Client: The target is 1-(5-phosphoribosyl)-5-((5-phosphoribosylamino)methylideneamino)imidazole-4-carboxamide isomerase from Pseudomonadota, possibly just one domain of it: MKNTAPTKVHLHKKSKILNIAFAHKSYQLPAEFLRVHSPSAEAQGYDQVVLVTGKMDVGIKELELSGNYGIRITFDDGHDTGIFTWNYLADLGENQKALWDTYLKKLEEENQSRDPHTQPLFFTPQSP

My starting binder is a 64-residue minibinder: NLSEEEKFEMYLASYNALQEILNELEEMKKAGGSKEIDEMIKETEKQMDYYMKFIFEYFMRQQQ

Here is the predicted structure of the unmutated complex.
Amino acid sequence: MKNTAPTKVHLHKKSKILNIAFAHKSYQLPAEFLRVHSPSAEAQGYDQVVLVTGKMDVGIKELELSGNYGIRITFDDGHDTGIFTWNYLADLGENQKALWDTYLKKLEEENQSRDPHTQPLFFTPQSP
Amino acid sequence: NLSEEEKFEMYLASYNALQEILNELEEMKKAGGSKEIDEMIKETEKQMDYYMKFIFEYFMRQQQ
Repeated sequence: MKNTAPTKVHLHKKSKILNIAFAHKSYQLPAEFLRVHSPSAEAQGYDQVVLVTGKMDVGIKELELSGNYGIRITFDDGHDTGIFTWNYLADLGENQKALWDTYLKKLEEENQSRDPHTQPLFFTPQSP
Repeated sequence: NLSEEEKFEMYLASYNALQEILNELEEMKKAGGSKEIDEMIKETEKQMDYYMKFIFEYFMRQQQ
């Protein structure tokens, strides 16, 4: 069912996992995964899509209801502008592996890292 | 006496029913809306807010 309402929302702060369930499926969404796919980060690419890096240790500080259709997630790095609709959370869960693999490819292509303590390498153009 | 879990299930069912009504109203608005359709949408969303507030508070209580 493409129903938007979840049947369970459980935040595991220590393991940094958002557990969200819908009628027939449940998802375990890591905080880093949510952080790098936050709608605010993608929508606010400031003329370009911004690749979010250095977030492997990020956790979730707080969940707040947004309207009736989703939640605002406050991350412990100070990012709090992402509103995750129920439909978007379900889409993230359904496509988690593919989206994560795509993210890792983008990091490799841009010589960037998930590690917040790694100094970014200078950009090296790739052929073509 | 309804348990908190039974009340949650009733509120979730109510929210889902209202979502279906809202989906129909939004299709009617695309096909040529009216003031009455806009008012029905607003009332439906207000009811959905009421139910979702309880639902979300229930989720948060389950974590304490």

Where does it sit?

Consultant: Every structure and effect on binding here is computed rather than measured. Two binder helices cover the target's N-terminal loop, its strand residues T7 to L11, L63 to L65 and I71, and nearby N68 and W86. Binder helix 1 contributes L12 and Y15; helix 2 contributes M48, D49, M52, F56, F59 and Q63. Each step is compared with the best design so far.

Client: If I introduce S14N/K53R, does binding go down?

Consultant: Yes, predicted binding drops sharply. Binder S14, in helix 1, has no lasting target contact, and K53, in helix 2, only grazes target L65. The variant cannot be placed reliably, and those sparse contacts don't explain why.

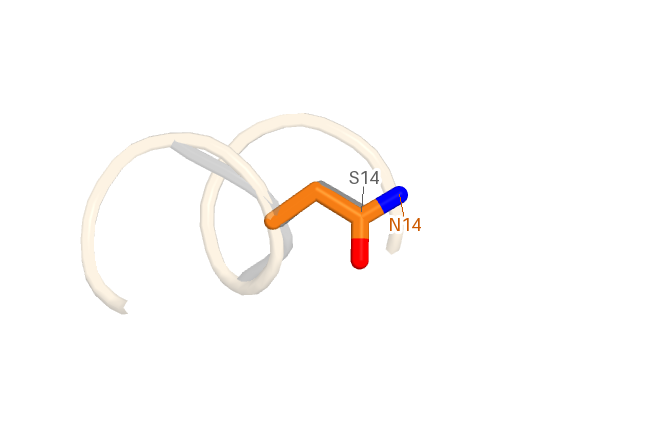
S14N laid onto the earlier pose, with the old side chain gray, the new one orange and no target residue (blue in the close-ups) near enough to draw. Dashes in these pictures mark polar contacts in a single prediction; the text goes by what most predictions agree on, which may be fewer bonds.

Client: Would F8Y/Y15M bind weaker or stronger?

Consultant: Much weaker, the prediction says, and its position is uncertain. Binder F8, in helix 1, only brushes target T7, but Y15 lies against target A5 and N68 and hydrogen-bonds to N68, including its backbone. Methionine lacks both ring and hydroxyl, a plausible cause, though F8Y may contribute.

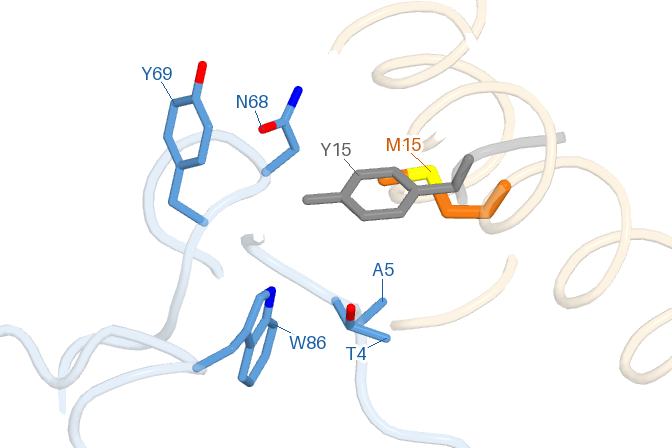
Y15M with target A5, N68 and W86.

Client: Does M52L/K53R improve binding?

Consultant: No, predicted binding is far worse, with no dependable placement. Binder M52 nestles among target L65, N68 and W86, where branched leucine may fit less well than flexible methionine. But K53R has now featured in two large losses, so it could be responsible.

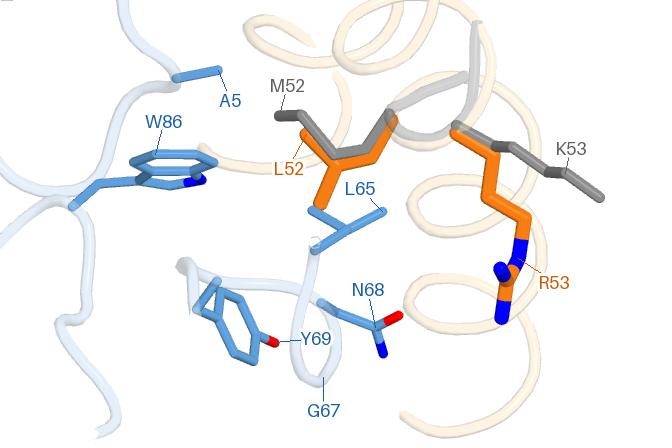
M52L/K53R with target L65, N68 and W86.

Client: Does F56I/F59M disrupt association?

Consultant: Yes, severely in the prediction, which settles on no clear arrangement. Binder F56 covers target L63, E64, L65 and I71, while F59 covers target P6 through V9. Removing both rings probably leaves too much of this surface unfilled.

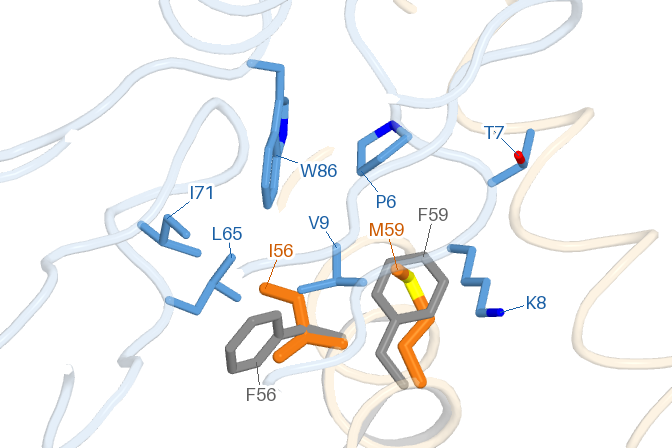
F56I/F59M laid onto the earlier pose, with target P6 to V9, L65 and I71.

Client: If I introduce F8L/F59L, does binding fall?

Consultant: No, it is expected to hold about steady. Binder L8 makes no lasting contact, but L59 still covers target P6 through V9. Binder M52, F56 and M60 gain contacts with target A5, W86 and V9 respectively, while Q63 loses its hydrogen bond to the V9 backbone. Position 59 apparently can manage without a ring.

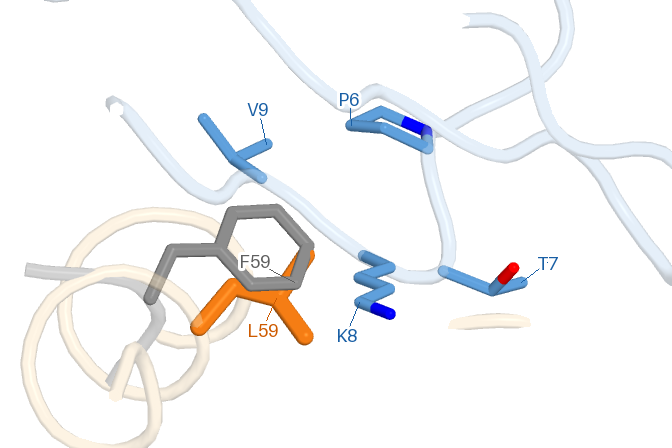
F59L with target P6 to V9.

Client: Would F8N/Q63M be weaker or stronger?

Consultant: Far weaker by prediction, without a trustworthy placement. Binder Q63 hydrogen-bonds to the backbone of target V9 and L11, and methionine has no amide to do that. This may explain the loss, although F8N also puts a polar group in place of the ring near target T7.

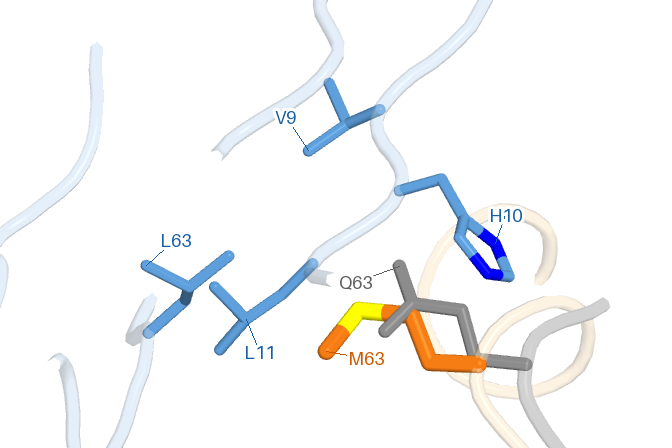
Q63M with target V9, H10 and L11.

Client: Does E45N/F56W improve binding?

Consultant: Yes, the predicted gain is large. In binder helix 2, E45 hardly reaches target N68, whereas N45 hydrogen-bonds to it, amide to amide. W56 keeps the contacts with target L63, E64, L65 and I71 and adds V9 and W86, suggesting that its larger ring fills this hydrophobic patch better. Either may supply the gain, and both carry forward in the best design so far.

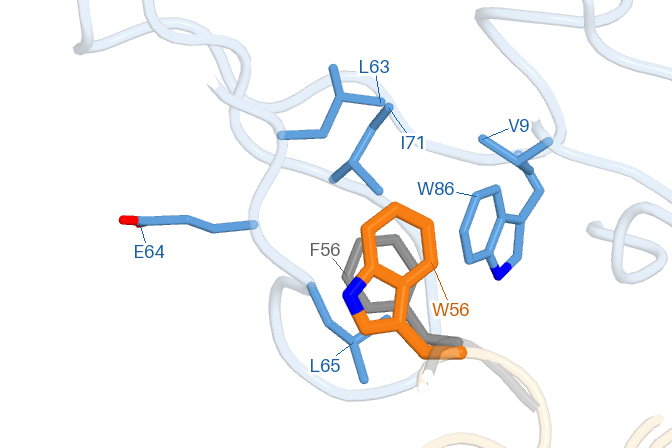
F56W with target V9, L63 to L65, I71 and W86.

Client: Does Y15F/D49K disrupt association?

Consultant: Yes, the modelled association is far poorer. Binder F15 still touches target A5 and N68 but, lacking the hydroxyl, loses its hydrogen bonds. K49 loses the bond D49 makes to N68, and binder M48 shifts from N68 to target Y69. Together, this suggests that N68 needs polar partners of the right reach.

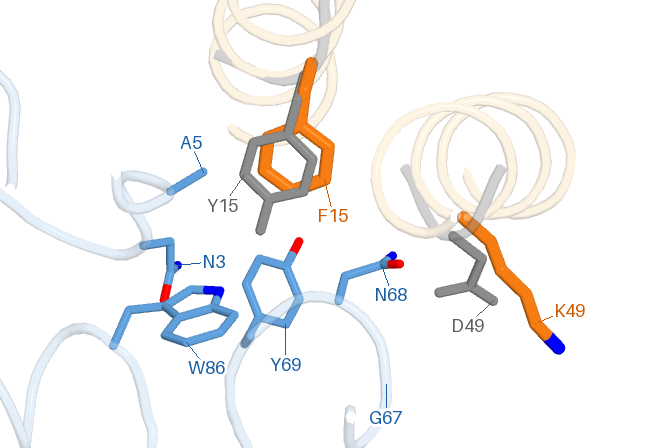
Y15F/D49K with target A5, N68 and Y69.

Client: If I introduce N23D/N45Y, does binding go down?

Consultant: Yes, predicted binding drops. Binder position 23, in helix 1, skims target M1 and K2 with either side chain. Bulky Y45 gives up the hydrogen bond to target N68, which looks like the likelier cause. N45 stays.

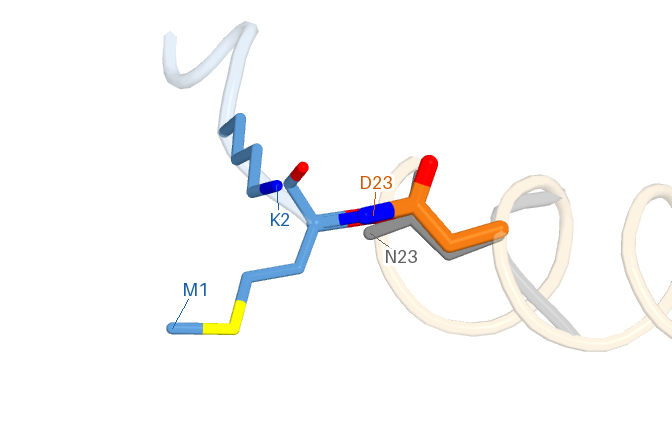
N23D with target M1 and K2.

Client: Would F8N/F59T bind weaker or stronger?

Consultant: Much weaker, according to the prediction. Binder F8 now rests against target T7, a contact asparagine loses. Small T59 keeps target K8 and V9 but lets go of P6 and T7. Binder M52 picks up target A5, apparently too little to offset the uncovered surface.

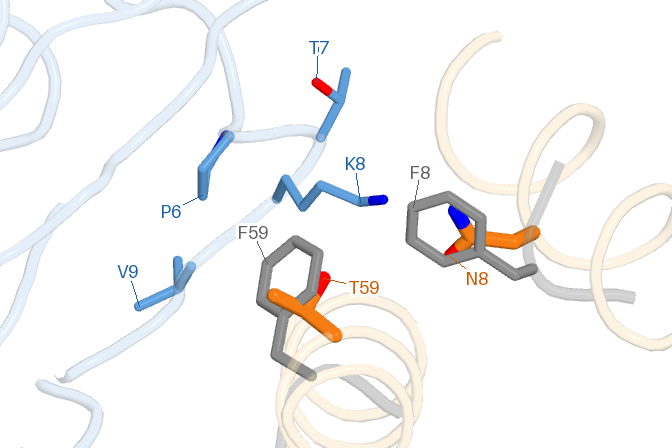
F8N/F59T with target P6 to V9.

Client: Does N23L/D49S improve binding?

Consultant: No, it's predicted to be roughly neutral. Binder L23 sits more closely against target M1 and K2, and binder E20 gains a salt bridge with K2. S49 preserves the hydrogen bond to target N68, so that bond may matter more than the charge at 49. Neither replacement is kept.

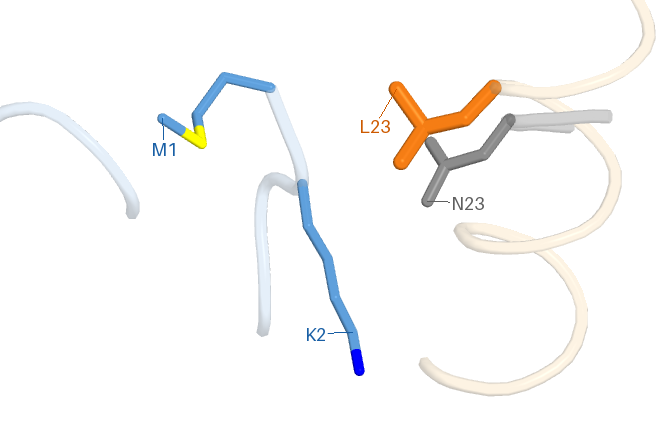
N23L with target M1 and K2.

Client: Does F8Y/Q63Y disrupt association?

Consultant: Yes, the computed loss is large. Binder Y8 gains a hydrogen bond to the target T7 backbone, and E20 a salt bridge to target K2. But Y63, while still touching target H10, loses glutamine's backbone bonds to V9 and L11. Those bonds seem to count for more than the additions.

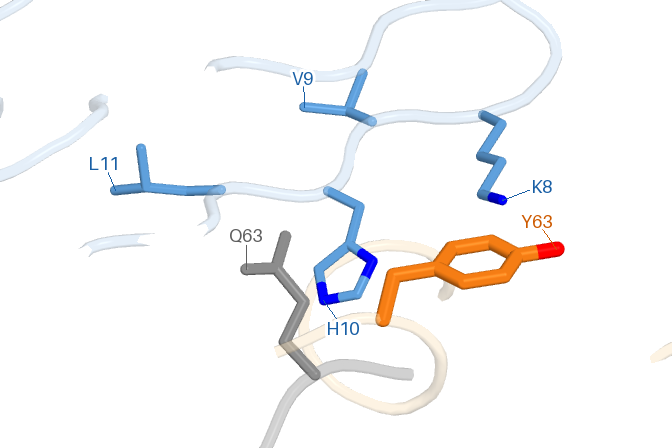
Q63Y with target V9, H10 and L11.

Client: If I introduce Q19A/F59W, does binding go down?

Consultant: No, predicted binding goes up. Binder position 19, in helix 1, has only glancing contacts with the target's N-terminus before and after. W59 keeps target P6, K8 and V9 and trades T7 for W86. Binder Y15 gains contact and a hydrogen bond with W86, and L12 reaches target A5, while W56 gives up V9 and W86. The larger ring plausibly drives this rearrangement, though alanine may help. Both join N45 and W56 in the best design so far.

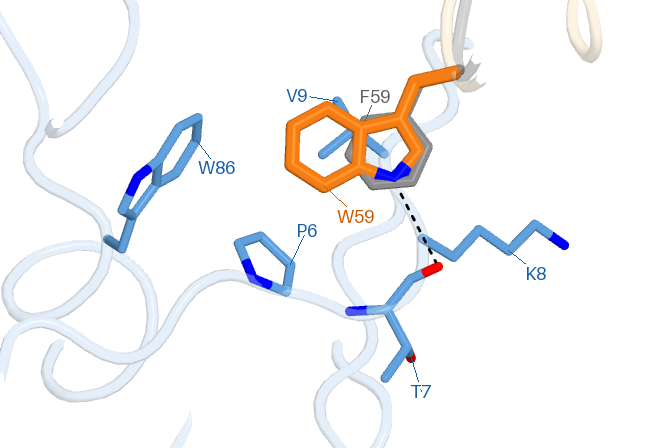
F59W with target P6 to V9 and W86.

Client: Would E20R/N45R be weaker or stronger?

Consultant: Far weaker, the prediction indicates, with no reliable placement. Binder E20, in helix 1, lies against target K2, where arginine would bring like charges together. A long arginine at 45 may also be unable to copy asparagine's bond to target N68.

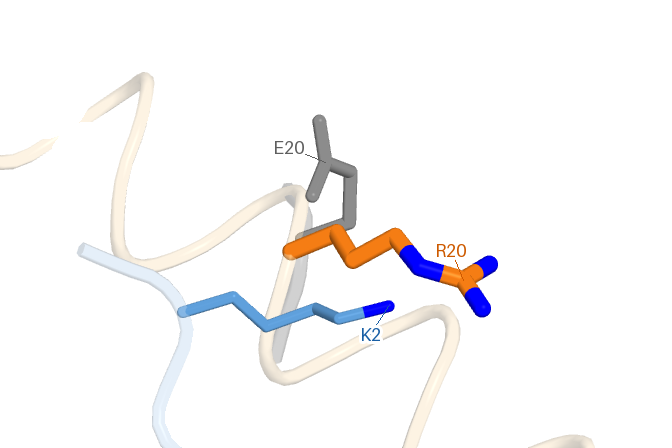
E20R laid onto the earlier pose, with target K2.

Client: Does F8V/Y15V improve binding?

Consultant: No, it makes predicted binding worse. Binder V8 loses target T7, and V15 only grazes target A5, abandoning tyrosine's bonds to N68 and W86. Three other helix 1 contacts go too, although binder W56 and W59 regain target V9 and T7 respectively. Valine seems too short to hold this helix close.

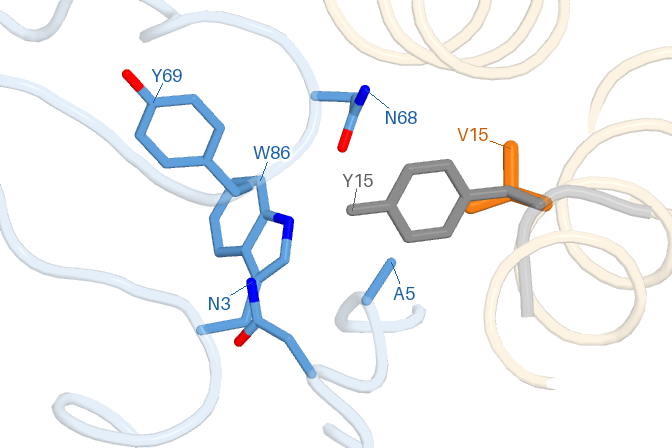
Y15V with target A5, N68 and W86.

Client: Does N16S/W56I disrupt association?

Consultant: Yes, modelled association suffers badly, and the binder's position becomes unclear. Binder N16, in helix 1, touches target T4 and hydrogen-bonds to the A5 backbone, which serine may not reach. Isoleucine offers target L63, L65 and I71 much less surface than tryptophan. Both variants with I56 fare badly, though neither isolates it.

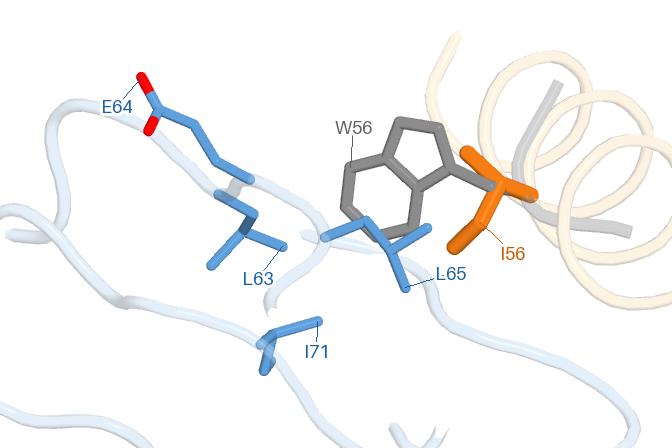
W56I with target L63 to L65 and I71.

Client: If I introduce L12F/A19E, does binding fall?

Consultant: Yes, steeply in the prediction. Binder F12 touches target A5, P6 and T7 just as leucine does, and E19 gains a hydrogen bond to the target T4 backbone. However, binder Y15 loses one hydrogen bond to target N68 and all contact with W86. Added bulk on either side may push that tyrosine out of place.

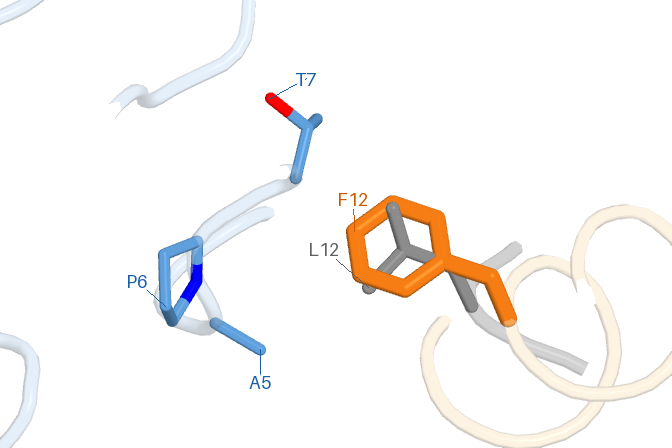
L12F with target A5, P6 and T7.

Client: Would W56F/W59F bind weaker or stronger?

Consultant: Weaker, the prediction says. Binder F56 touches the same target residues as tryptophan, but F59 trades target W86 for T7. Binder Y15 also loses W86, and L12 loses target A5, although E20 gains a salt bridge to target K2. With N45 and A19 still present, this suggests that the tryptophans, as a pair, contribute.

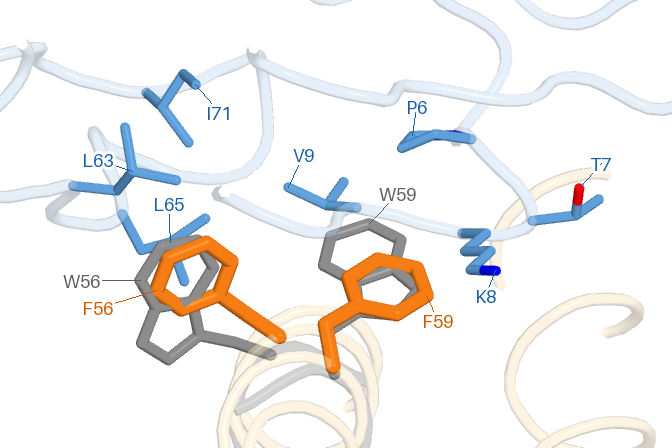
W56F/W59F with target P6 to V9, L63, L65 and I71.

Client: Which design comes out best?

Consultant: The one carrying Q19A/E45N/F56W/F59W, predicted to bind far better than the start, with a confidently modelled interface: NLSEEEKFEMYLASYNALAEILNELEEMKKAGGSKEIDEMIKETNKQMDYYMKFIWEYWMRQQQ

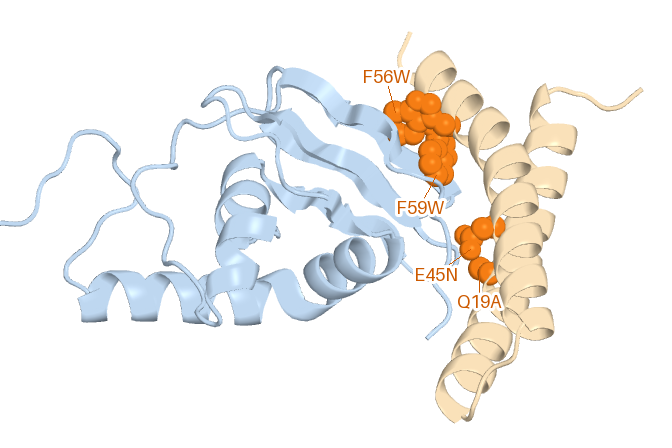
The final complex, with the target pale blue, the binder pale orange and side chains that differ from the start as orange spheres.

Client: What does this target want from a binder?

Consultant: The predictions favor large hydrophobic side chains at binder 56 and 59, with tryptophans doing best: one over target L63, L65 and I71, the other over P6, K8, V9 and W86. M52 sits alongside them, and leucine appears tolerable at 59.

They also favor well-placed hydrogen bonds: binder Y15 to target N68 and W86, short polar residues at 45 and 49 to N68, and the amides of N16 and Q63 to the target's backbone.

They disfavor shrinking 56 to isoleucine or 59 to threonine, replacing Y15 or Q63, crowding Y15, and putting long positive side chains at 20, 45 or 49. Extra contact with target M1 and K2 brings no clear predicted gain. Because every replacement comes paired with another, these single-position preferences remain inferences.